The helical surface targeted here, on a NadR/Ttd14 AAA domain-containing protein from Bacteroidota, posed a mixed chemical problem. Aromatic and aliphatic side chains lay among acids and lysines, so a binder had to cover nonpolar surface while leaving nearby charges either paired or hydrated.

Target sequence: MKIALTGSHKVGKTTLAEKLQESLHDYIFVPERYEELEEKGMLFAETPKLEDFILQLDHALEASSIDEPDVVFDRCPLDLLAYIYVIGGPEASKNFYMKVREAMTDIDLFILVPIEIPDLIGCPENESPELRKKVNDLLEEWISDFEVETITVKGTVAEREEQVIRRILEIN

Starting nanobody sequence: QVQLVESGGGLVQAGGSLRLSCAASGFTFSIFTMAWYRQAPGKEREWVAAIAGFTGSTKYADSVKGRFTISRDNAKNTVYLQMNSLKPEDTAVYYCYVFKFGDYWGQGTQVTVSA

Predicted starting complex, target first:
């Protein structure tokens, strides 16, 4: 089964991925294979750059073609397309839409990790909190049109993990 | 379902004005960029104007700059195109458009500008 975590930055995706790795022993975990800019927080700085997200989308599309039966992707091309839409507008996003849509057909389960109410994680002012919210809102709208199996997780990391494991067992 | 319904087209003399409306439904209107396109007889559909959802910023094709104004009312889920100083070259079917996850088009409204 191929599983993708989707969501904006600062929603706890990587924490959930790490927790799932403890339970899904036979799954290959593909981490965020992004430029050092994201690891240093520069991707979400005061002036996020469209070119950086396009580069990361190309890397995510390459990583999504992995030839393994059981995979968890910590970030998927859909997330990066949403960042490109918010920063560069729909015309920038349309250039990559077909490639992202094709890559999504290989995913069996999408896990949307939303900004919750209340937002207990939060977002530092220097990590683009407005961008975070806009991407979250866009992903919630886009996921409603998907034909692929999708769940939205909520609660603690343990509760989120339980929701994912339960759905995996239901599909199998 | 995404639905886009244009209105406000008609016949007008050169130098006149028209206001087009596009009523949108089936999606969260306020977050998406809306656009107008037009297609003259025997020609390809061309972009006219766009208005961003998140920023409200506007862009125009060179052929309409200074004459056309795009606006939106998020409370009414409606995008407008105010067309002033109309020319016979503006004669076309005008289409409302949104890119959500895929392309969505209205049915169009006819604008005819007589000499």
């Amino acid at each position: 089964m191929k599983i993708a975590l989707t969501g904006s930055h600062k929603v706890g995706k990587t924490t959930l991925a790490e927790k799932l790795q403890e339970s899904l022993h036979d799954y290959i975990f593909v981490p965020e294979r992004y430029e050092e800019l994201e690891e240093k927080g520069m991707l979400f700085a005061e002036t996020p750059k469209l070119e950086d997200f396009i580069l990361q989308l190309d890397h995510a599309l390459e990583a999504s073609s992995i030839d393994e039966p059981d995979v968890v992707f910590d970030r998927c091309p859909l997330d990066l397309l949403a960042y490109i839409y918010v920063i560069g507008g729909p015309e920038a996003s349309k250039n990559f839409y077909m490639k992202v849509r094709e890559a999504m057909t290989d995913i069996d389960l999408f896990i949307l990790v939303p900004i919750e109410i209340p937002d207990l994680i939060g977002c530092p002012e220097n990590e683009s909190p407005e961008l975070r919210k806009k991407v979250n809102d866009l992903l919630e709208e886009w996921i409603s049109d998907f034909e692929v199996e999708t769940i939205t997780v909520k609660g603690t990391v343990a509760e989120r993990e339980e929701q994912v494991i339960r759905r995996i067992l239901e599909i199998n | 379902q995404v639905q886009l319904v244009e209105s406000g087209g008609g016949l007008v003399q050169a130098g006149g004005s028209l206001r087009l409306s596009c009523a949108a439904s089936g999606f969260t209107f306020s977050i998406f960029t809306m656009a107008w396109y037009r297609q003259a007889p025997g020609k390809e559909r061309e972009w006219v104007a766009a208005i961003a959802g998140f920023t409200g910023s506007t862009k125009y094709a060179d052929s309409v700059k200074g004459r056309f104004t795009i606006s939106r009312d998020n409370a009414k889920n409606t995008v407008y195109l105010q067309m002033n100083s109309l020319k016979p070259e503006d004669t076309a079917v005008y289409y409302c458009y949104v890119f959500k996850f895929g392309d969505y088009w209205g049915q169009g409204t006819q604008v005819t500008v007589s000499a």

Residues are numbered sequentially along each chain, without an antibody numbering scheme. All structures and binding effects were computed rather than measured, and may be mistaken. Each variant was built on and compared with the incumbent, the best design up to that point.

## Variant 1: Y97G/F101L

Y97G/F101L, in CDR3, was predicted to bind far worse. Binder Tyr97 had hydrogen-bonded to target Lys94, while Phe101 lay against target Leu78, Tyr97, Met104, Trp142 and Phe146. Without the two rings no reliable complex emerged, and neither change could be blamed alone.

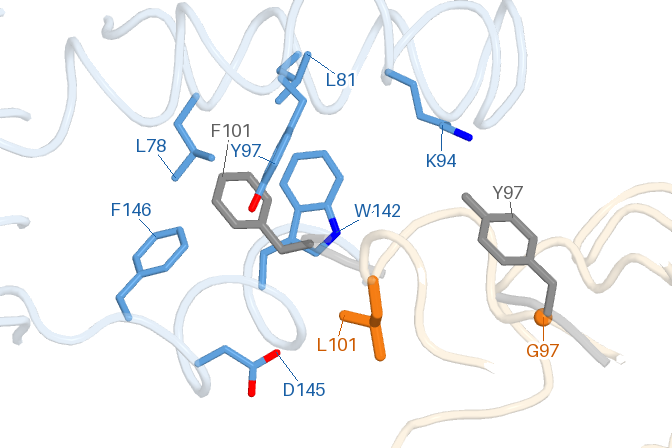
Y97G/F101L overlaid on the earlier pose, with old side chains gray, new ones orange and target residues, including Lys94 and Trp142, blue. Dashes in these pictures mark polar contacts in a single prediction; a bond that most other predictions lack is treated as absent in the text.

## Variant 2: Y97R

With Y97R, predicted affinity was much lower, and the binding geometry was uncertain. Arginine replaced the hydrogen-bond partner of target Lys94 with a positive charge, plausibly turning attraction into repulsion.

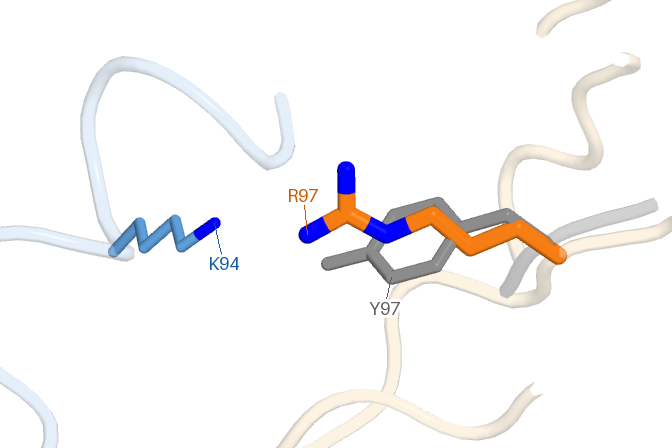
Y97R beside target Lys94.

## Variant 3: F54M

F54M, in CDR2, was predicted to be tolerated but was not kept. Methionine preserved the ring's contact with target Lys134 and added Val86, while binder Ile31 reached target Asp137. An aromatic side chain appeared unnecessary here.

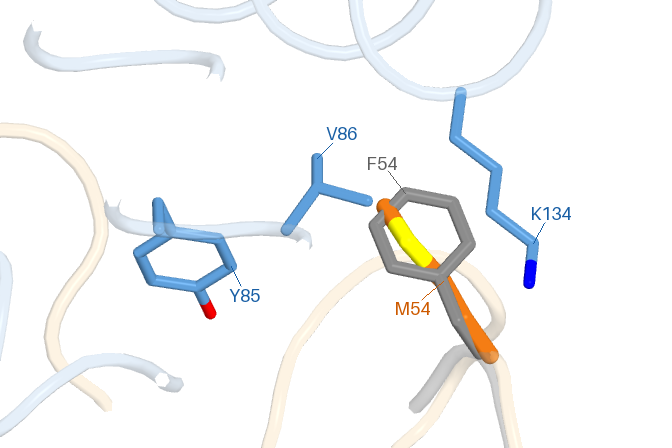
F54M with target Tyr85, Val86 and Lys134.

## Variant 4: Y104R

Y104R, in CDR3, made a far poorer predicted binder, with no dependable placement on the target. Tyr104 had only grazed target Asp145, and arginine might have been expected to suit an acid, so the contacts did not explain the loss.

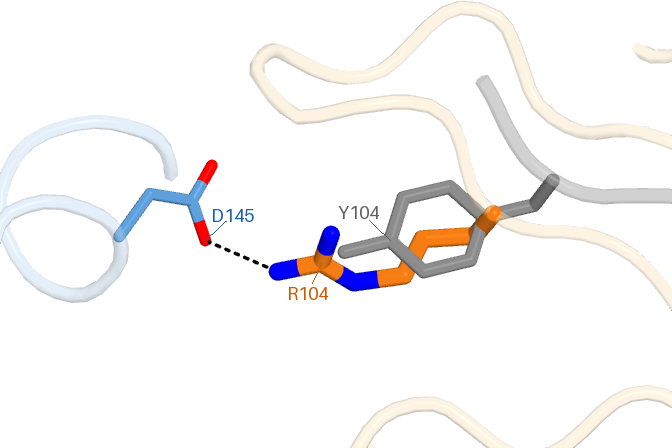
Y104R near target Asp145.

## Variant 5: K100R

K100R left predicted affinity about level, and the starting design remained the incumbent. This CDR3 lysine formed a salt bridge with target Asp145 and backbone-mediated hydrogen bonds with Glu141 and Trp142. Arginine retained these, adding a salt bridge to Glu141 and a hydrogen bond to Ser144. The cost of stripping water from those groups may have offset the gains.

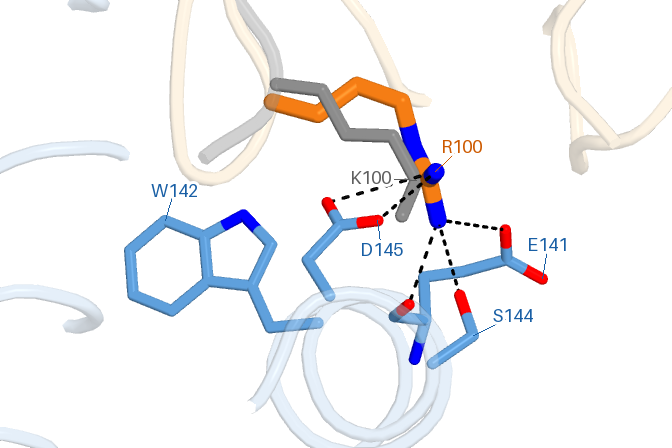
K100R with target Glu141, Trp142, Ser144 and Asp145.

## Variant 6: F54N

F54N was predicted to be advantageous and was carried forward. Asparagine only brushed target Lys134, where phenylalanine had packed. Binder Ile31 gained contact with target Asp137, but had done so in both neutral variants too. Perhaps a small polar group suited this charged neighborhood better than either phenylalanine or methionine.

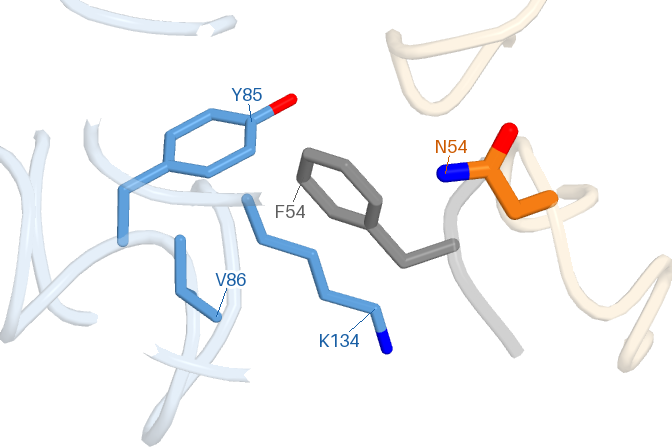
F54N near target Tyr85, Val86 and Lys134.

## Variant 7: Y104M

Y104M was predicted to be severely damaging, leaving the complex poorly defined. In the new incumbent, Tyr104 hydrogen-bonded to target Asp145. Methionine has neither the hydroxyl nor the ring, and since arginine had fared badly before that bond appeared, the ring itself may have mattered.

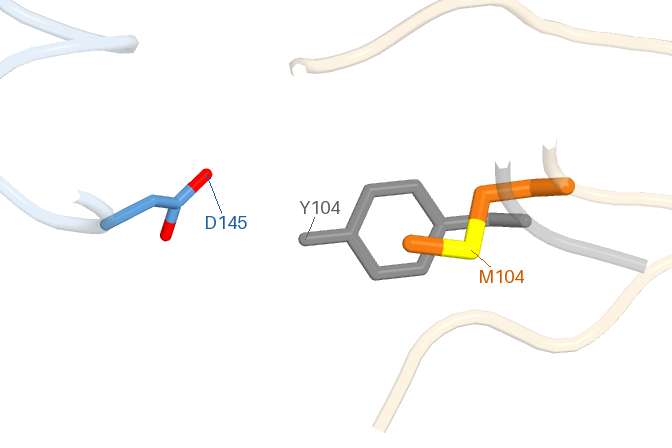
Y104M beside target Asp145.

## Variant 8: F27Y/T28K

The CDR1 pair F27Y/T28K gave higher predicted affinity and became the incumbent. Tyr27, like phenylalanine, scarcely reached target Glu141. Lys28 kept threonine's packing and backbone hydrogen bond with that glutamate but lost a second hydrogen bond. Positive charge near the acidic helix may have helped, although neither change was tested alone.

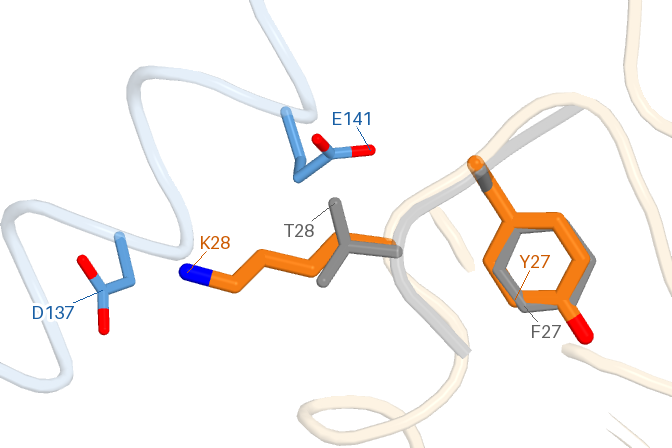
F27Y/T28K with target Asp137 and Glu141.

## Variant 9: F32N/N54Y

F32N/N54Y was a much poorer predicted binder and could not be positioned reliably. Phe32 in CDR1 had rested against target Leu138, Glu141 and Trp142, a largely nonpolar surface that asparagine would probably cover poorly. Tyr54 also restored bulk near target Lys134, so the cause remained ambiguous.

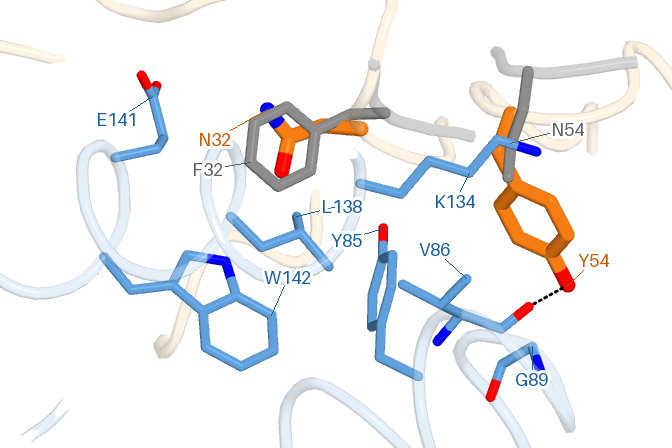
F32N/N54Y with target Lys134, Leu138, Glu141 and Trp142.

## Variant 10: F101L

On its own, F101L sharply lowered predicted affinity and yielded no trustworthy structure. Phe101 had occupied the hydrophobic cluster around target Leu78, Tyr97, Met104 and Trp142. Leucine is also nonpolar, which suggested that this pocket needed a larger or flatter side chain.

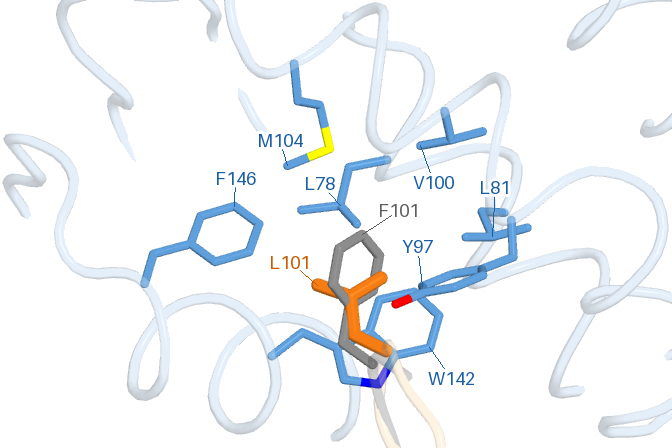
F101L among target Leu78, Tyr97, Met104 and Trp142.

## Variant 11: A52S

A52S was predicted to bind about as well as the incumbent and was not adopted. Neither side chain at this CDR2 position made lasting contact with the target, consistent with an added hydroxyl mattering little.

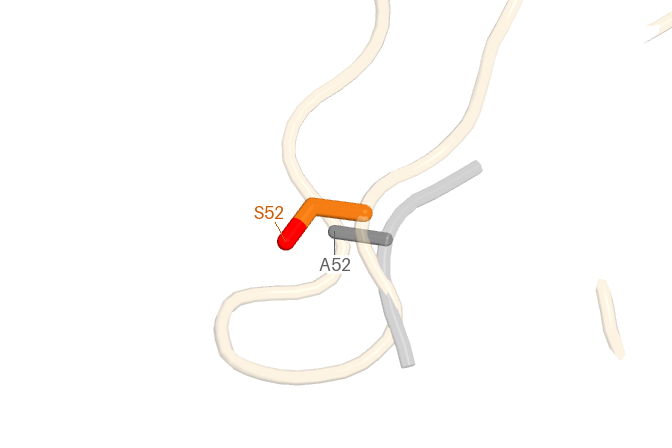
A52S, with no target residue close enough to draw.

## Variant 12: K28S/Y104R

Predicted affinity was far lower for K28S/Y104R. Ser28 gave up a charge and gained a hydrogen bond to target Glu141, while Arg104 lost tyrosine's bond to target Asp145 and hardly touched it. A backbone hydrogen bond to target Tyr85 also shifted from binder Thr33 to Phe99. Given its earlier result alone, Y104R was the likelier cause; an opposite charge nearby did not guarantee a salt bridge.

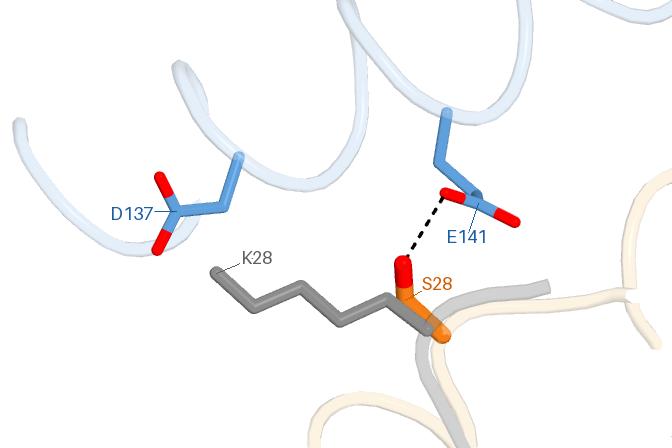
K28S beside target Asp137 and Glu141.

## Variant 13: K28R/F101W

K28R/F101W was a better predicted binder, and both changes were retained. Arg28 kept its hold on target Glu141 and formed a salt bridge with Asp137, though it approached the like charge of Lys133. Trp101 preserved all of phenylalanine's contacts and also reached target Leu81, suggesting a better-filled pocket. Either change, or both, could have supplied the gain.

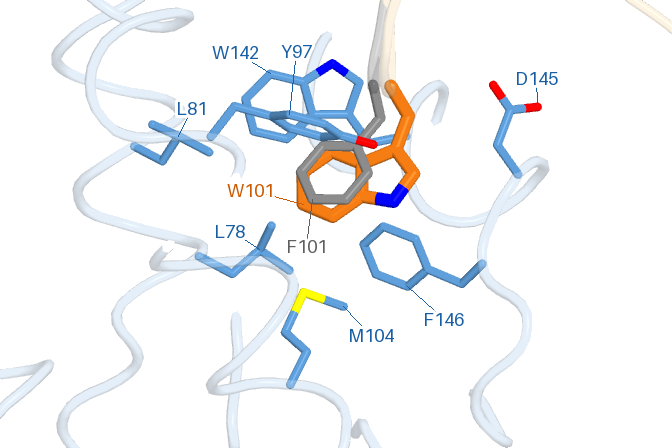
F101W among target Leu78, Leu81, Tyr97 and Trp142.

## Variant 14: K100S/W101L

K100S/W101L was predicted to be highly damaging, and no convincing bound arrangement was found. Lys100 had paired with target Asp145 and hydrogen-bonded to Glu141, Trp142 and Ser144. Serine lacks its reach and charge, while leucine probably underfilled the adjacent pocket.

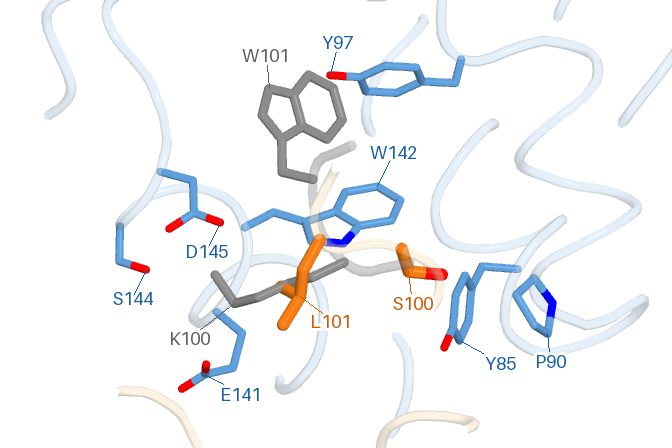
K100S/W101L overlaid on the earlier pose, with target Glu141, Trp142 and Asp145.

## Variant 15: F32L/Y97H

F32L/Y97H was predicted to bind much worse. Leu32 merely skimmed target Leu138 and Glu141 and no longer met Trp142, while binder His97 lost the hydrogen bond to target Lys94. Both replacements seemed too short, and a new salt bridge from Arg28 to target Glu140 did not compensate.

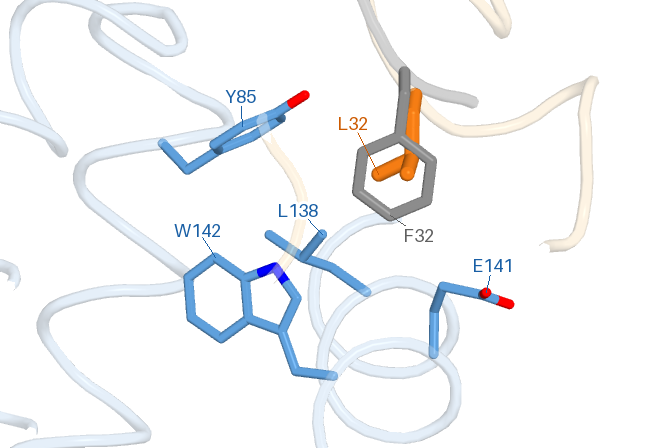
F32L with target Tyr85, Leu138, Glu141 and Trp142.

## Variant 16: F99T/K100S

For F99T/K100S, predicted affinity was far lower and the interface unresolved. Phe99 in CDR3 had covered target Pro90, Lys94 and Tyr97, a span that threonine probably could not match. The salt bridge from Lys100 was removed too, so their contributions could not be separated.

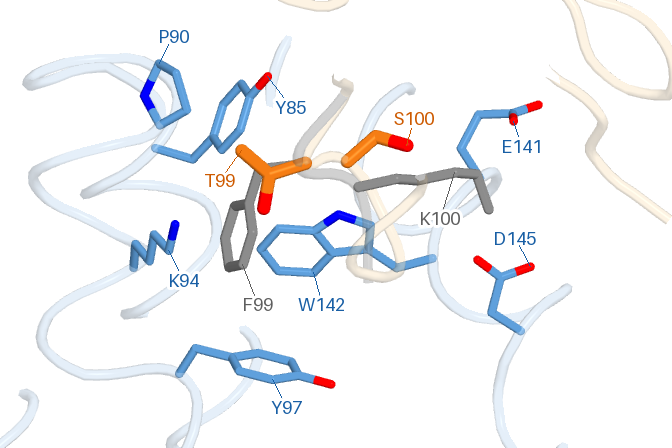
F99T/K100S overlaid on the earlier pose, with target Pro90, Lys94, Tyr97 and Asp145.

## Variant 17: I31N/W101L

I31N/W101L produced a far poorer predicted binder with no settled orientation. Ile31 in CDR1 had lain against target Asp137 and Glu141, and Trp101 in the hydrophobic pocket. Leucine at 101 had already been costly alone, so this variant revealed little about Ile31.

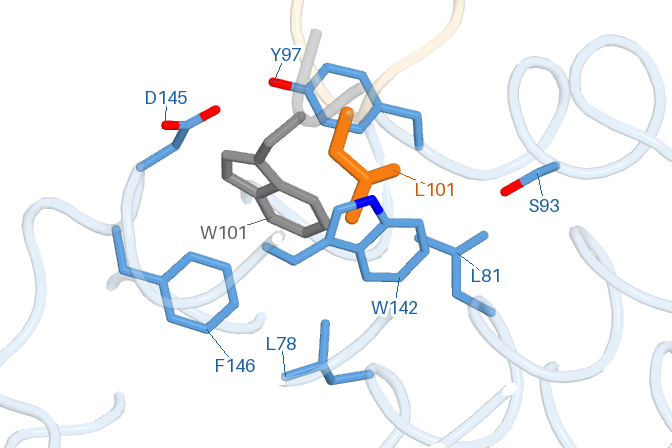
W101L overlaid on the earlier pose, with target Leu78, Leu81, Tyr97 and Trp142.

## The resulting design

Variant 13 was the best overall. Carrying F27Y/T28R/F54N/F101W, it was predicted to bind far better than the starting nanobody, with a confidently modelled interface.

Final sequence: QVQLVESGGGLVQAGGSLRLSCAASGYRFSIFTMAWYRQAPGKEREWVAAIAGNTGSTKYADSVKGRFTISRDNAKNTVYLQMNSLKPEDTAVYYCYVFKWGDYWGQGTQVTVSA

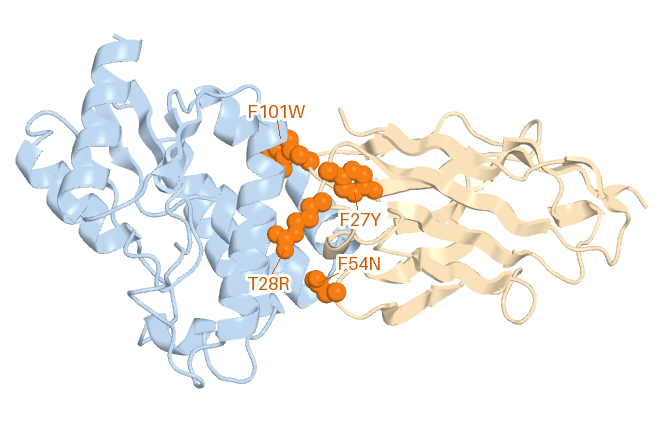
The final complex, with the target pale blue, the binder pale orange and side chains that differ from the start as orange spheres.

## What the predictions favored

The predictions favored an aromatic core: a large ring at binder position 101 in the pocket around target Leu78 and Trp142, supported by binder Phe32 and Phe99, although those two were changed only in pairs. Around it, they favored binder Tyr97 and Tyr104, facing target Lys94 and Asp145 respectively. Long, positive side chains at binder positions 28 and 100 appeared to suit the acidic helix, with lysine and arginine comparable at 100, and small, polar asparagine was preferred at 54. Binder Thr33 and Asp103 also held target Tyr85 and Lys94 but were never varied.

The predictions argued against leucine at binder position 101, arginine at 97, arginine or methionine at 104, and combinations that shrank the core rings or removed the charge at 100.